Interviewer: The target is a four helix bundle protein from Cyclobacteriaceae: MKNIIVEKTFEFSIKILDSYFYLQSKHHYKLAEQIVKSGTSIGANVVEAQVAQSLKDFISKLEIASKEARETDYWLSLFDREELLQPFEGYCFLKSEIGEIIKILNSIIISFKRKLKTH

The starting nanobody, numbered sequentially along its chain, is: EVQLLESGGGEVQPGGSLRLSCAASGFALDDYAMSWYRQAPGKQREWVSFIFDSGKTFYAESVKGRFTISRDNAKNTLYLQMSSLRAEDTAVYYCATAYDPEDPMSPRLTGRYWGQGTLVTVKP

Designer: Every structure and outcome we discuss is a computational prediction rather than a measurement.

Interviewer: The first trial is Y99G in the binder's CDR3. The tyrosine hydrogen-bonds to target S111 and rests against F112 and K115. True or false: the mutation weakens predicted binding.

Designer: False, predicted binding strengthens, and this variant becomes the parent, the design that the next trial builds on. G99 has no lasting contact with the target, so the contacts don't explain the gain. Perhaps removing the ring lets the loop settle more comfortably.

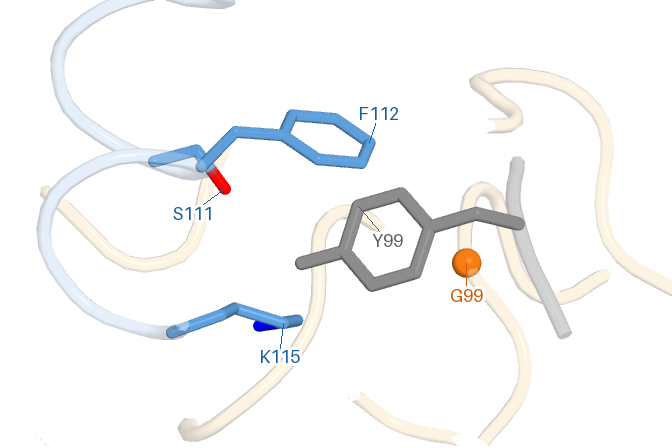
Y99G beside target S111, F112 and K115, with the old side chain gray, the new residue orange and the target's residues blue. Dashes in these pictures mark polar contacts in a single prediction; the text goes by what most predictions agree on, which may be fewer bonds.

Interviewer: Next come Y32A in CDR1 and R108N in CDR3. Binder Y32 lies against target K115, while R108 only grazes target F112. Would you expect the pair to destabilise the complex?

Designer: Yes, the complex is likely destabilised a great deal, so the parent stays. The variant has no reliable placement on the target from which to read new contacts. Alanine may be too small to cover the lysine's hydrocarbon stem as tyrosine does, but this trial cannot separate the mutations.

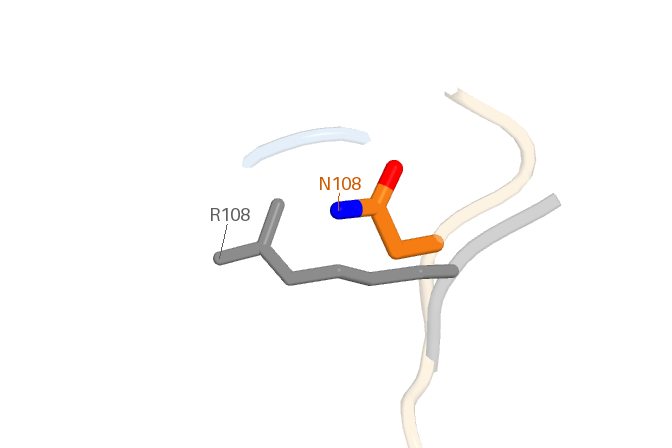
R108N, with no target residue near enough to be drawn.

Interviewer: Now Y32D comes with F58E in CDR2. Binder Y32 touches target K115, and binder F58 covers target K103, I104 and S107. True or false: relative to the parent, these mutations would favor binding.

Designer: False; they are predicted to disfavor it strongly, and neither is kept. Where the binder sits becomes uncertain. Acids near lysines might look attractive, but a carboxylate is costly to bury and cannot replace a ring's broad packing surface. Either substitution could be responsible.

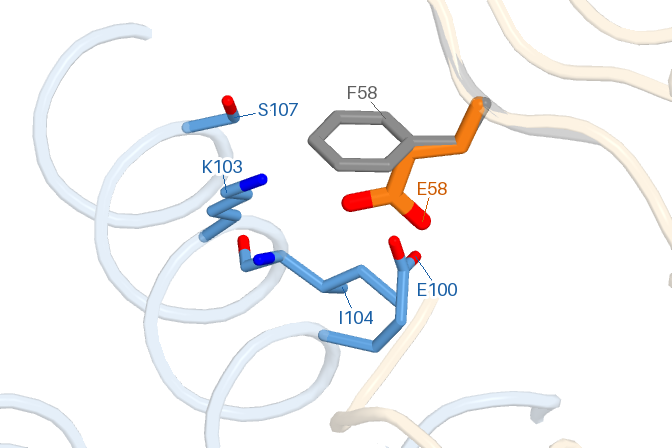
F58E superimposed on the parent's pose, with target E100, K103, I104 and S107.

Interviewer: In CDR1, D30 makes a backbone hydrogen bond with target R114. True or false: D30Y makes the nanobody a weaker binder in the predictions.

Designer: False; its predicted binding barely shifts, and the parent is retained. The hydrogen bond disappears and Y30 only brushes R114, which suggests that this contact contributes little.

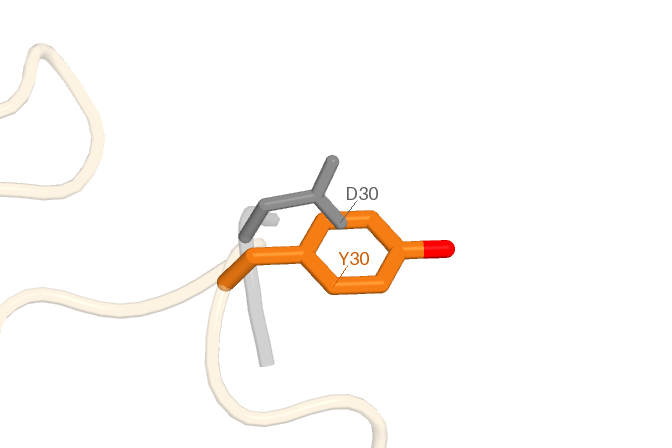
D30Y, with no target residue close enough to appear.

Interviewer: In CDR2, F50 rests on target I4. Would you expect F50I to destabilise the complex?

Designer: No, the complex is likely stabilised, and F50I is carried forward. I50 hardly reaches I4, but binder F58 now packs against that residue while giving up target S107. Binder K64 also comes near target K8, a potentially unfavorable meeting of positive charges. The smaller side chain may let the surfaces fit together better overall.

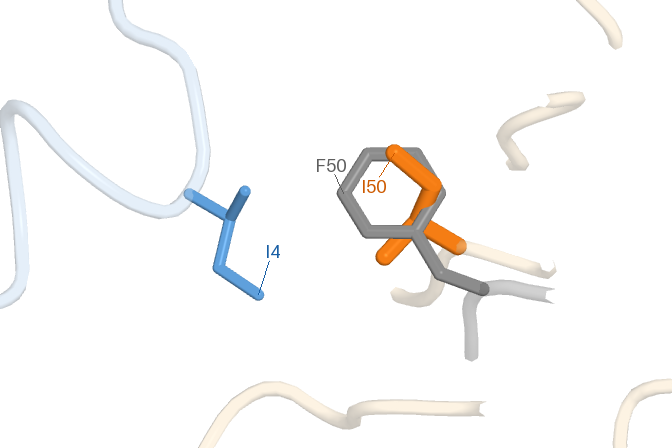
F50I next to target I4.

Interviewer: D53, also in CDR2, sits against target S111, hydrogen-bonds to it and forms a salt bridge with target R114. True or false: compared with the parent, D53S would favor binding.

Designer: False; predicted binding is far poorer, and D53 stays. No dependable bound arrangement emerges. Serine can hydrogen-bond, but it is shorter and uncharged, so it probably cannot engage the target's hydroxyl and arginine together as aspartate does.

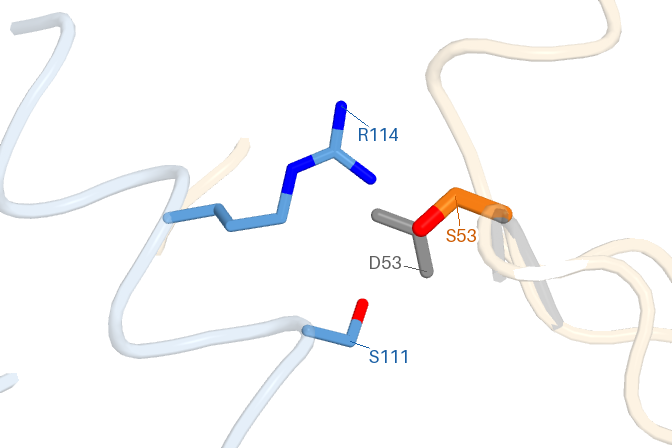
D53S overlaid on the parent's pose, with target S111 and R114.

Interviewer: Take D31E in CDR1 with F52S in CDR2. Binder D31 just skims target K115, while F52 lies across target S107 and I108. True or false: the pair weakens predicted binding.

Designer: True, it is predicted to become much weaker, and both are dropped. The binder's position is too uncertain to assign contacts. I suspect F52S, since it strips a ring from a hydrophobic contact while D31E keeps its charge, but neither is tested alone here.

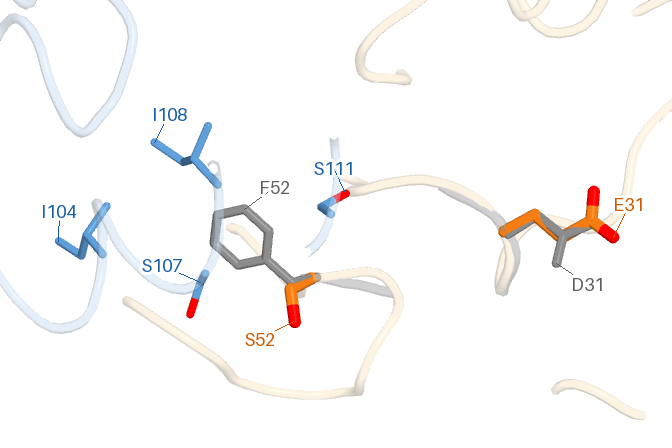
F52S and D31E placed on the parent's pose, with target I104, S107, I108 and S111.

Interviewer: L109 in CDR3 nestles against target N3, I108 and F112. Would you expect L109N to destabilise the complex?

Designer: Yes, it is likely destabilised severely, and the leucine stays. The variant finds no convincing position on the target. Asparagine is roughly leucine's shape, but its amide needs hydrogen-bond partners that the target's isoleucine and phenylalanine side chains are poorly suited to provide. This site appears to need a nonpolar group.

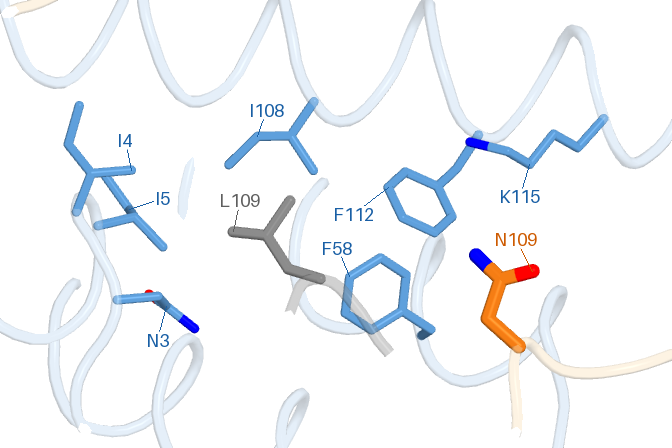
L109N superimposed on the parent's pose, with target residues including N3, I108 and F112.

Interviewer: L109V changes that same leucine, against target N3, I108 and F112. True or false: relative to the parent, valine would favor binding.

Designer: False; it is predicted to disfavor binding heavily and is not kept. Again there is no trustworthy placement. Being hydrophobic is apparently not enough: valine is shorter and branches next to the backbone, so it probably cannot fill the space that leucine reaches.

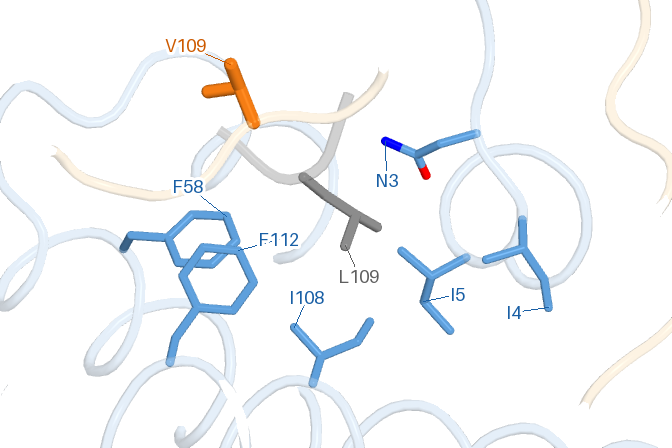
L109V overlaid on the parent's pose, with target N3, I4, I5, F58, I108 and F112.

Interviewer: M105D and P107Y both change CDR3. Binder M105 contacts target L55, L116 and H119, and P107 sits against target A52, S54 and F58. True or false: together they weaken predicted binding.

Designer: True, by a large margin, so the parent stands. D105 keeps only a glancing contact with target H119, while Y107 lies against target S54, L55, F58 and F112. Aspartate probably suits the leucine patch poorly, and losing proline may loosen the loop despite the tyrosine's new contacts. Their shares of the loss are unknown.

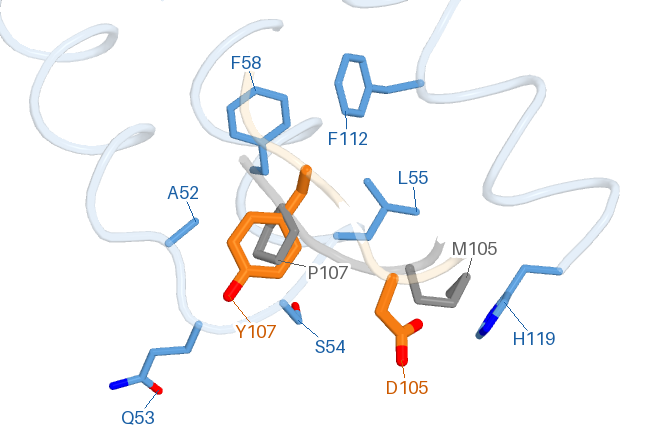
P107Y and M105D with target residues including A52, S54, L55, F58, F112 and H119.

Interviewer: Next are S54L in CDR2 and R108G in CDR3. Binder S54 scarcely meets target R114, and in this parent R108 hydrogen-bonds to the backbone of target A52. Would you expect the pair to destabilise the complex?

Designer: No, the complex is likely stabilised, and both mutations join the parent. L54 now leans on target R114, while G108 lightly touches target F58 and F112. Elsewhere, binder T110 gains packing against target M1 and a hydrogen bond to N3. Leucine may suit the arginine's nonpolar stem, though this trial alone cannot assign the credit.

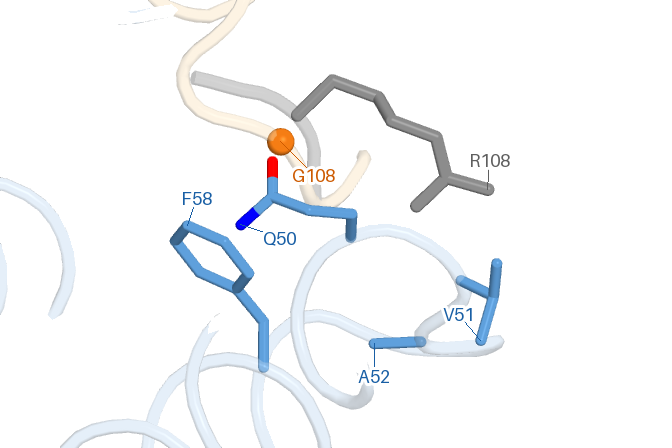
R108G with target Q50, V51, A52 and F58.

Interviewer: G108R puts arginine back where the binder's glycine brushes target F58 and F112. True or false: against the new parent, this would favor binding.

Designer: False; predicted binding is essentially unaffected, and G108 remains. The arginine merely grazes target F112. Since glycine and arginine fare alike with binder L54 present, the previous gain probably comes mainly from S54L.

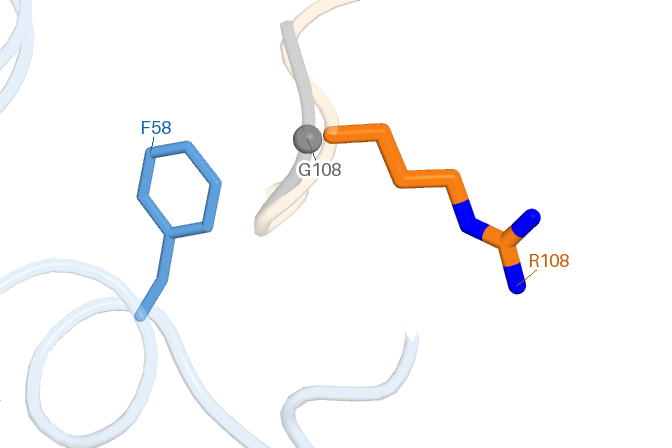
G108R beside target F58.

Interviewer: In CDR2, I50R comes with F52V. Binder I50 hardly touches target I4, and F52 covers target S107 and I108. True or false: these make the nanobody a weaker binder in the predictions.

Designer: True, it is predicted to be far weaker, and neither is adopted. No clear bound position is found. Arginine may crowd a charge against target I4, and valine may be too short to stand in for the ring. Both trials that replace binder F52 fare badly, although each includes another mutation.

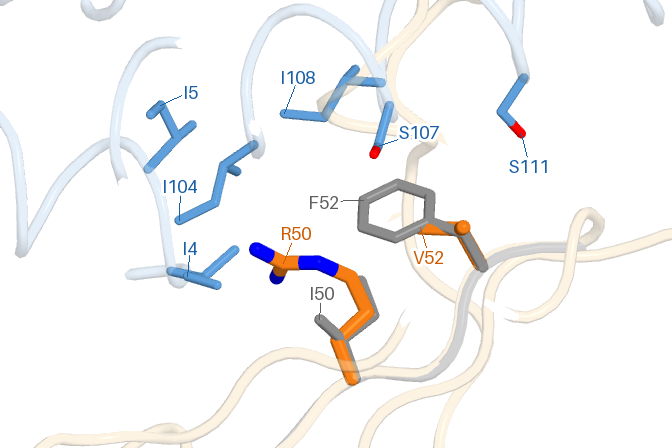
F52V and I50R placed on the parent's pose, with target I4, I5, I104, S107, I108 and S111.

Interviewer: I50F restores the starting residue where the binder's isoleucine skims target I4. Would you expect that to destabilise the complex?

Designer: Yes, the complex is likely destabilised, so I50 stays. F50 presses on I4 again and binder W47 gains a hydrogen bond to target E7, but binder T110 loses its contacts with target M1 and N3. Isoleucine thus wins in both directions, possibly because the ring's bulk disturbs the fit nearby.

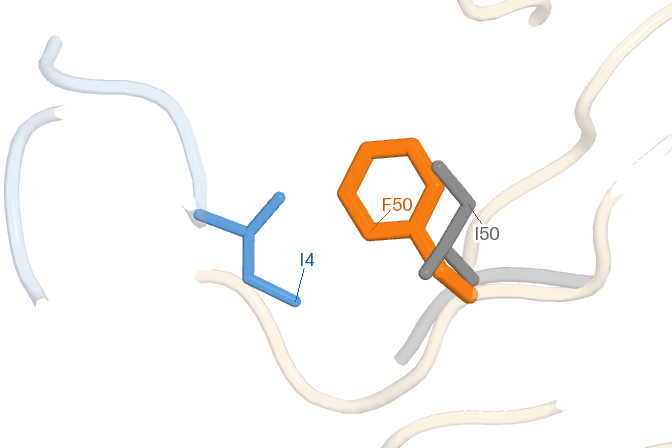
I50F next to target I4.

Interviewer: A98 in CDR3 has no persistent contact with the target. True or false: relative to the parent, A98L would favor binding.

Designer: False; binding is predicted to stay about the same, and the parent is kept. L98 reaches target F112, while binder L109 adds a backbone hydrogen bond with target N3 and packing against I5 and Q50. Binder K64 is no longer close to target K8, but binder T110 loses its hydrogen bond to N3. The contacts don't explain why these apparent gains bring no advantage.

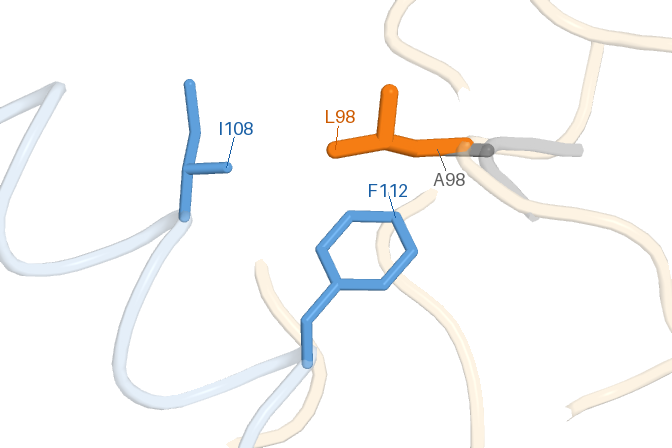
A98L with target I108 and F112.

Interviewer: Which design is best overall?

Designer: The one carrying Y99G, F50I, S54L and R108G. It is predicted to bind far better than the start, with moderate confidence in its modelled interface. Its sequence is: EVQLLESGGGEVQPGGSLRLSCAASGFALDDYAMSWYRQAPGKQREWVSIIFDLGKTFYAESVKGRFTISRDNAKNTLYLQMSSLRAEDTAVYYCATAGDPEDPMSPGLTGRYWGQGTLVTVKP

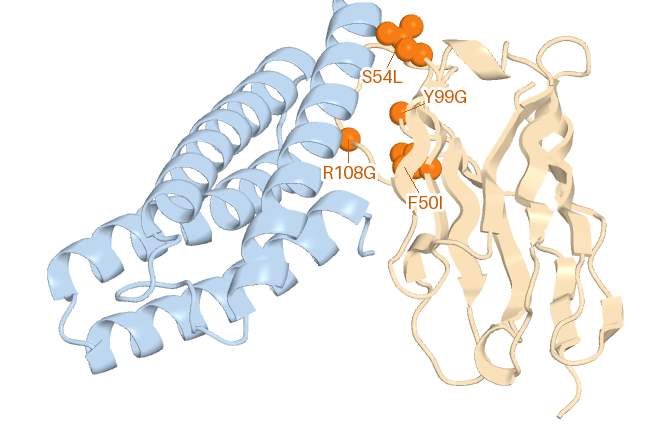
The whole final complex, with the target pale blue, the binder pale orange and the side chains that differ from the start as orange spheres.

Interviewer: What does this target want from a binder?

Designer: The predictions favor nonpolar packing along its helices, with a well-placed acid. The clearest requirements are binder L109, whose reach and hydrophobicity appear to suit target I108 and F112, and binder D53, which engages target S111 and R114. A leucine at binder position 54 probably helps by covering that same arginine.

Paired mutations give less certain support for the binder's aromatic residues: Y32 on target K115, F52 on target S107 and I108, and F58 on target I4, E100, K103 and I104. The same caution applies to the binder's flexible, hydrophobic M105 on target L55 and L116, and its compact P107 on target F58.

The predictions prefer isoleucine to phenylalanine at binder position 50 and glycine to tyrosine at 99, even though the rings touch more of the target. Binder positions 30, 98 and 108 tolerate the single mutations tried. Above all, the predictions favor designs that avoid shortening L109 or making it polar, removing the acid at 53, or trading the main packing residues for small or charged ones.